User: What chemical problem does this bacterial four helix bundle protein pose for a nanobody?

Target: MHPDDPVSPREAVRSYRDLNLWKEAKILAIEVLRIADGPTLSRRRALCDQISRSAISVPSNIAEGDERCSNRDSIRFLYIARGSAAELATQLEIAHDIGALTPTEYQSTHRRLYSVNQLLGGTIRMRQERLRQEERHP

Starting nanobody: QVQLVESGGGLVQAGGSLRLSCAASGSTSRFKFAGWYRQAPGKQRELVAAIFGSEFPSYADSVKGRFTLSRDNAKNTVYLQMNSLKPEDTAVYYCNVLMERLYWGQGTQVTVSS

Predicted structure:
């Protein structure tokens, strides 16, 4: 998978913030999945499976929220994505602590996960403000 | 209970085409994620195509331009159209989907002869 792949029609009509969140989450998931299939982490079958599930869930739920018509539904899926990012952070830390990740792999995924969490937080706050405005002016 | 039914593999000459299918039965939930992985003998498993809830999937560089992932939401089915096949595409191909949880297919052998 290449980060420079052509944007989807949905990405083409999204705001700058939504585009960055989607792209960063996708890049993170692909990076983590490649690490999970590598020689070190793949030997830790249960942990590897959990990490892979969490990594896939982050961009998947962001995309689900983007497909929703309402800010309320979108926010719900963004919170699910944030929960998955927190799970992934914990699982990567455990993998690092038991020697199943190299320092470089941990540092790289940790840095990108931090960026994704910042973008998620900003996106959630922006949609919460839109929802509050909708409820004042039905 | 969800069951994945994979099909479409087999033996094909280099330059040929195959279409893999992965259908989910037992649920009306749509795929939040669908991906195809492959693993050749003695090689690491690799993700070759994935769709993360958008209509435009992403591809590994090694298959970009030759493989096309598509889905039919009405049938809860994802497809991998593999064109211009090369001997290095020989592998077991696995479907992987996220619905309420993550499911794996059993794998389908694709063999490309020269």
């Amino acid at each position: 998978m290449h980060p420079d792949d052509p944007v989807s029609p949905r990405e083409a009509v999204r705001s700058y913030r939504d585009l960055n969140l989607w792209k960063e989450a996708k890049i993170l998931a692909i990076e983590v999945l490649r690490i999970a299939d590598g020689p070190t982490l793949s030997r830790r079958r249960a942990l590897c499976d959990q990490i892979s599930r969490s990594a896939i869930s982050v961009p998947s739920n962001i995309a689900e929220g983007d497909e929703r018509c309402s800010n309320r539904d979108s926010i719900r899926f963004l919170y699910i994505a944030r929960g998955s990012a927190a799970e992934l952070a914990t699982q990567l830390e455990i993998a690092h602590d038991i020697g199943a990740l190299t320092p470089t792999e941990y540092q790289s995924t940790h840095r990108r996960l931090y960026s994704v969490n910042q973008l998620l937080g900003g996106t959630i706050r922006m949609r919460q403000e839109r929802l509050r405005q909708e409820e004042r002016h039905p | 209970q969800v069951q994945l039914v994979e099909s479409g593999g087999g033996l094909v000459q280099a330059g040929g085409s195959l279409r893999l299918s992965c259908a989910a039965s037992g649920s009306t939930s749509r795929f939040k994620f669908a991906g195809w992985y492959r693993q050749a003998p003695g090689k690491q498993r690799e993700l070759v195509a994935a769709i993360f809830g958008s209509e435009f999937p992403s591809y590994a560089d090694s298959v970009k331009g030759r493989f096309t992932l598509s889905r039919d939401n009405a049938k809860n089915t994802v497809y991998l159209q593999m064109n211009s096949l090369k001997p290095e595409d020989t592998a077991v191909y696995y479907c992987n989907v996220l619905m309420e949880r993550l499911y794996w297919g059993q794998g389908t052998q694709v063999t490309v002869s020269s």

Expert: The site is mostly helical and mixes nonpolar side chains with charges of both signs, so a binder must cover greasy surface without stranding polar groups. All structures and outcomes here are computed, not measured. Numbering runs sequentially along each chain, with no antibody scheme.

User: Is E to R at position 55 likely to make the binder stickier?

Expert: Yes, likely stickier. In CDR2, E55 has no lasting contact, whereas arginine lies against target W22 and forms a salt bridge with target D66. A positive charge probably suits this acidic neighborhood better. This variant becomes the template.

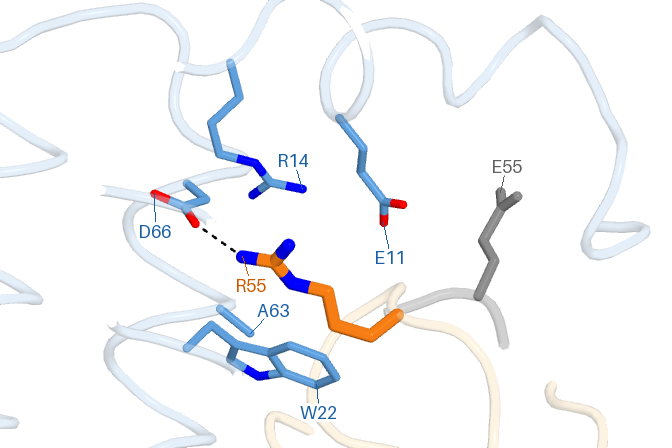
E to R at position 55 near target W22 and D66, with the old side chain gray, the new one orange and target residues blue. These views use one predicted model apiece and draw its polar contacts as dashes; some don't hold up in repeat predictions, and the text doesn't count them.

User: How does binding shift, if at all, with F to Y at position 33?

Expert: It shifts upward in the prediction, and the template takes Y33. Both rings rest on target I56 from CDR1, so the contacts don't explain the hydroxyl's advantage.

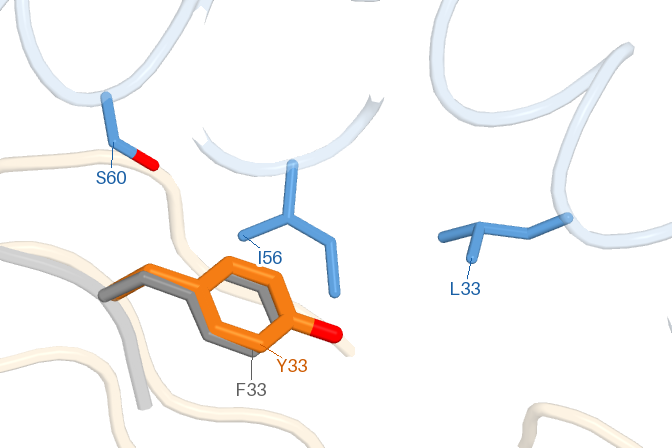
F to Y at position 33, with target L33, I56 and S60.

User: What if the binder took on R to G at position 101?

Expert: Binding would probably not shift, so the template stands. This CDR3 arginine has no stable partner and glycine only grazes target R53, so little seems to be lost.

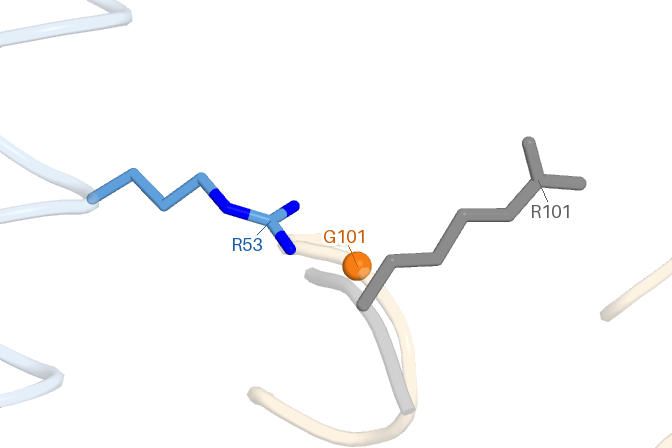
R to G at position 101, with target R53.

User: Would you keep or drop a variant with Y to W at position 33, L to A at 98 and L to K at 102?

Expert: Drop it; predicted binding suffers greatly. All three original residues touch target I56, and L102 also meets target R53. The variant has no reliable pose. Disrupting that nonpolar cluster is a plausible cause, but no single mutation can be blamed.

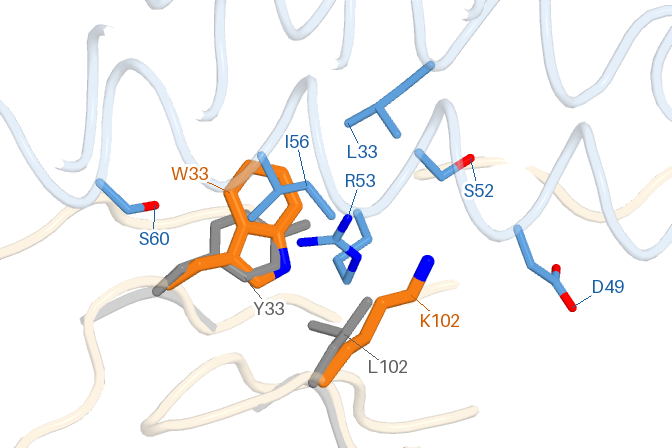
L to K at position 102 and Y to W at 33, overlaid on the template's pose near target R53 and I56.

User: Is binding impaired by R to Q at position 30 with Y to Q at 33?

Expert: Yes, severely in the prediction. In the template, R30 pairs with target E64 and Y33 covers target I56. Glutamine offers neither charge nor ring, though without a trustworthy pose, which loss matters is unclear.

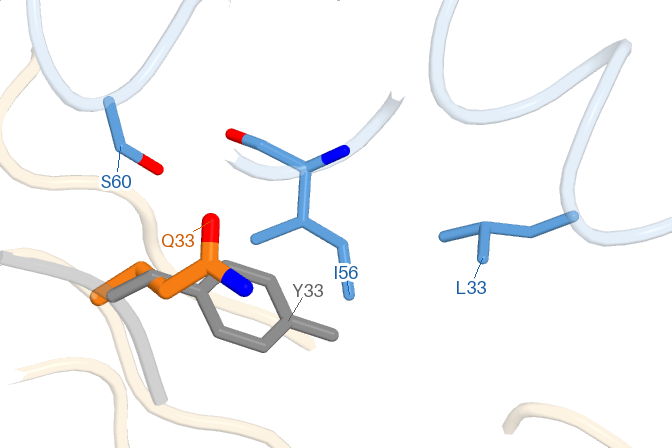
Y to Q at position 33, overlaid on the template's pose near target L33, I56 and S60.

User: Is L to F at position 102 likely to make it stickier?

Expert: No, likely far less sticky. The ring retains leucine's contacts with target R53 and I56 and adds target D49 and S52. Other contacts rearrange, with binder F52 leaving target W22. The extra bulk may disturb the fit, despite touching more residues.

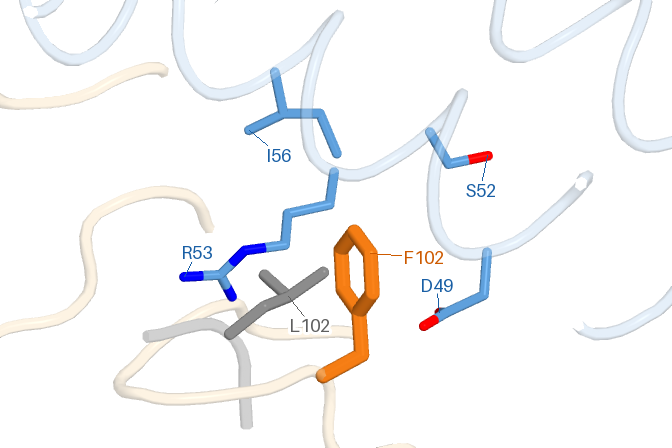
L to F at position 102, with target D49, S52, R53 and I56.

User: Can you tell me how binding shifts with R to Y at position 30 and F to I at 52?

Expert: It shifts sharply downward in the prediction. The mutations remove R30's salt bridge to target E64 and a CDR2 ring that nestles among target W22, K26, A29, I30 and P59. Isoleucine may not fill that space, but the pose is uncertain and the effects are inseparable.

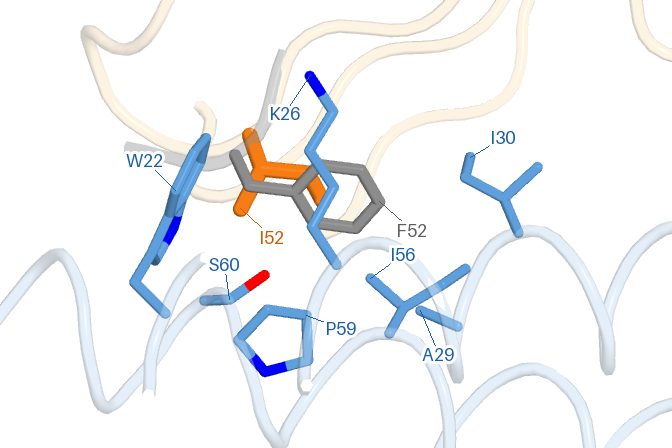
F to I at position 52, with target residues including W22, K26 and P59.

User: How would binding shift with P to L at position 57, S to V at 58 and R to D at 101?

Expert: It would probably strengthen, and all three enter the template. D101 gains a salt bridge to target R53, V58 trades serine's hydrogen bond to target K26 for packing against it, and position 57 has no regular contact either way. The pose also moves, bringing binder F56 onto target A63 and binder L98 onto target S57, so credit can't be assigned.

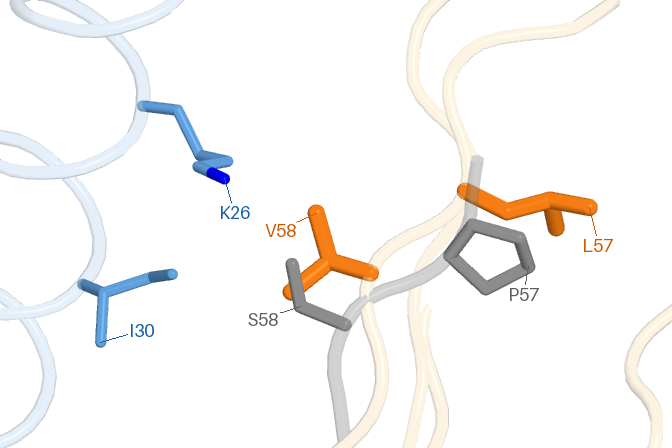
S to V at position 58 and P to L at 57, with target K26 and I30.

User: Keep or drop Y to F at position 33, F to D at 56 and L to I at 102?

Expert: Drop it; modelled binding suffers. F33 still touches target I56, but I102 loses it, holding only target R53. D56 keeps target W22, loses A63 and brings negative charge toward an acidic patch. Any could contribute, and phenylalanine is already the less favored ring at 33.

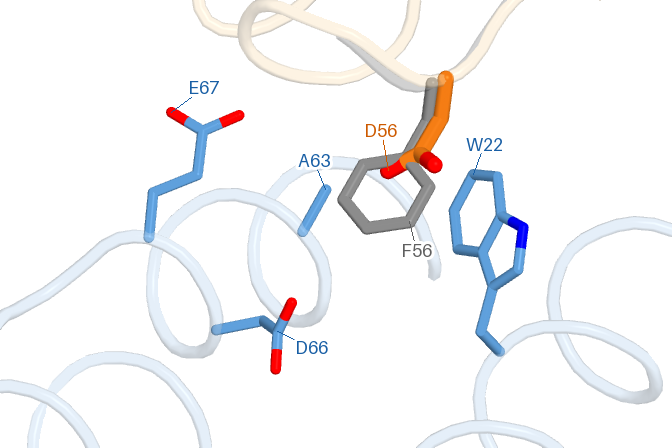
F to D at position 56, with target W22, A63, D66 and E67.

User: Is binding impaired by R to N at position 30 with D to S at 101?

Expert: No, it's predicted to be preserved, and the template is unchanged. N30 gives up salt bridges to target E64 and E67, and S101 merely brushes its former partner, target R53. Those bridges appear dispensable, though relieving repulsion between binder R30 and target R68 may compensate.

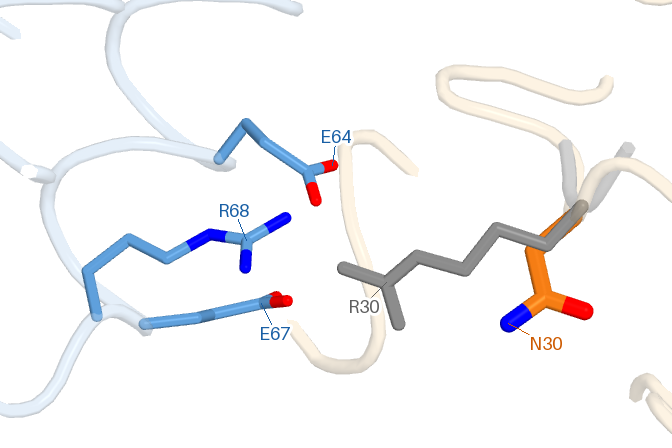
R to N at position 30, with target E64, E67 and R68.

User: Is F to Y at position 52 likely to make it stickier?

Expert: No, likely less sticky, so F52 stays. Tyrosine keeps target W22 and P59 but exchanges target S60 for K26. Its hydroxyl gains no hydrogen bond and may be costly to bury.

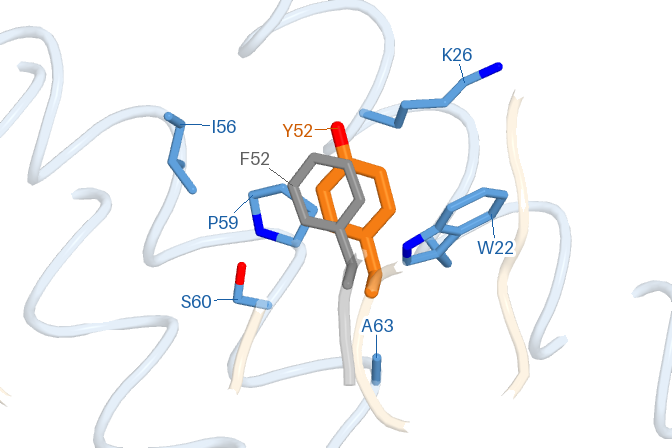
F to Y at position 52, with target W22, K26, P59 and S60.

User: Does binding shift with F to A at position 56?

Expert: It doesn't shift appreciably in the prediction, and the template stands. Alanine still reaches target W22 while losing A63, suggesting that the phenyl ring contributes little.

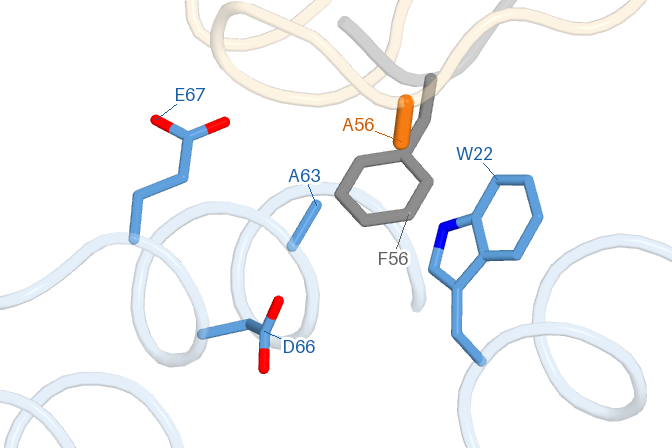
F to A at position 56, with target W22, A63, D66 and E67.

User: What if the binder took on K to S at position 32 and F to H at 56?

Expert: Binding would probably strengthen, making this the template. Histidine retains target W22 and A63 and adds hydrogen bonds to target D66 and E67, although binder R55 loses its bridge to D66. S32 sits against target E64, replacing lysine's hydrogen bond to target N61. A polar ring plausibly suits this acidic edge, but either mutation could help.

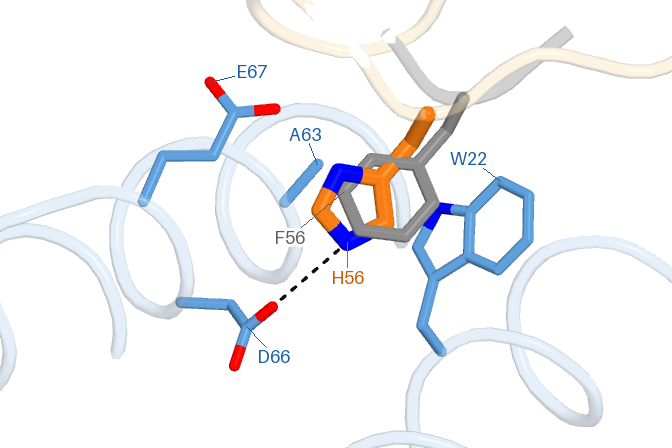
F to H at position 56, with target W22, A63, D66 and E67.

User: Would you keep H to F at position 56 with D to R at 101?

Expert: Drop it; computed binding suffers. Phenylalanine cannot hydrogen bond to target D66 and E67, and arginine replaces the bridge to target R53 with a glancing contact between like charges. Since S101 is tolerated earlier, losing histidine may matter more, though neither change is isolated.

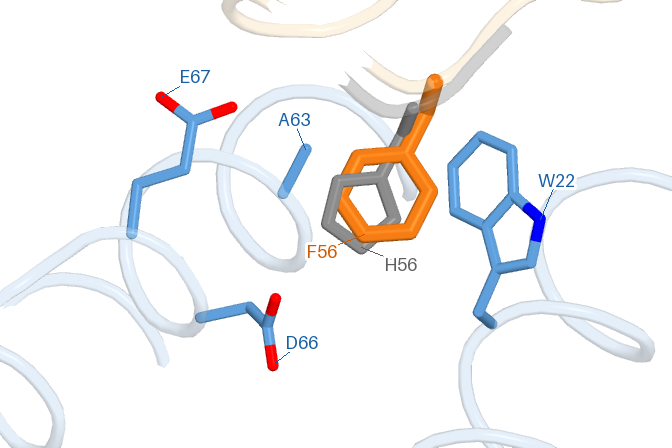
H to F at position 56, with target W22, A63, D66 and E67.

User: Is binding impaired by S to K at position 32 with G to A at 53?

Expert: Yes, predicted binding is impaired, so neither is kept. K32 leaves target E64 and only skims target S60 and N61. Glycine lightly touches target A63, E64 and E67, while alanine presses on A63. Small residues may fit this stretch better, but the effects can't be separated.

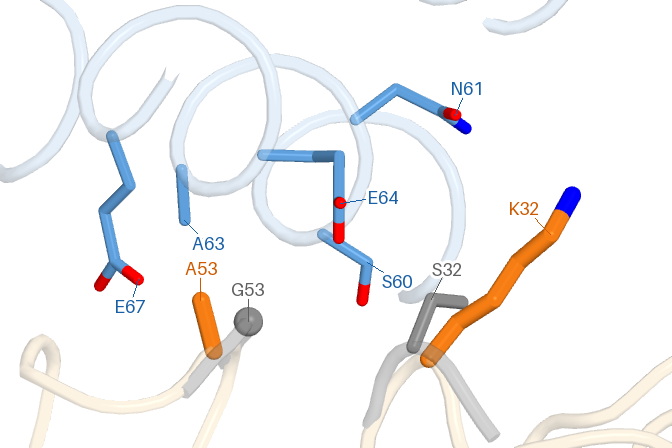
G to A at position 53 and S to K at 32, with target S60, N61, A63, E64 and E67.

User: Which design comes out best, and what does this target want?

Expert: The best carries S32, Y33, R55, H56, L57, V58 and D101. It has a confidently modelled interface and is predicted to bind far better than the start.

Final nanobody: QVQLVESGGGLVQAGGSLRLSCAASGSTSRFSYAGWYRQAPGKQRELVAAIFGSRHLVYADSVKGRFTLSRDNAKNTVYLQMNSLKPEDTAVYYCNVLMEDLYWGQGTQVTVSS

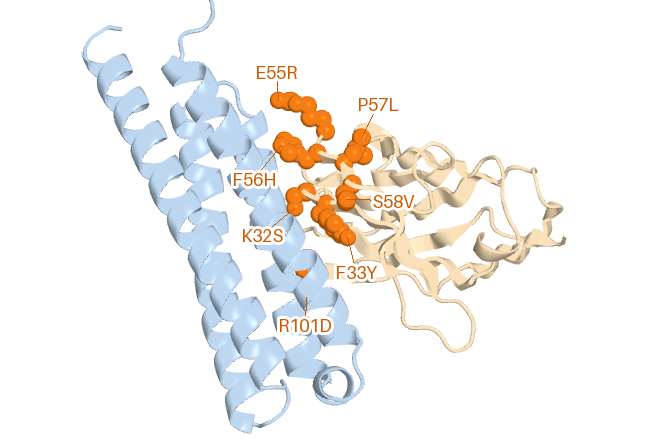
The final complex, with the target pale blue, the binder pale orange and side chains that differ from the start as orange spheres.

The predictions favor a nonpolar core, with binder Y33, L98 and L102 around target I56, and binder F52 against target W22 and P59. At the acidic edge around target D66 and E67, they favor arginine over glutamate at 55 and, less certainly, hydrogen-bonding histidine at 56 with small residues at 32 and 53. V58 and D101 have support only as part of a group, and the salt bridges from 30 and 101 appear optional. The predictions argue against phenylalanine at 102, tyrosine at 52, and changing several core residues at once.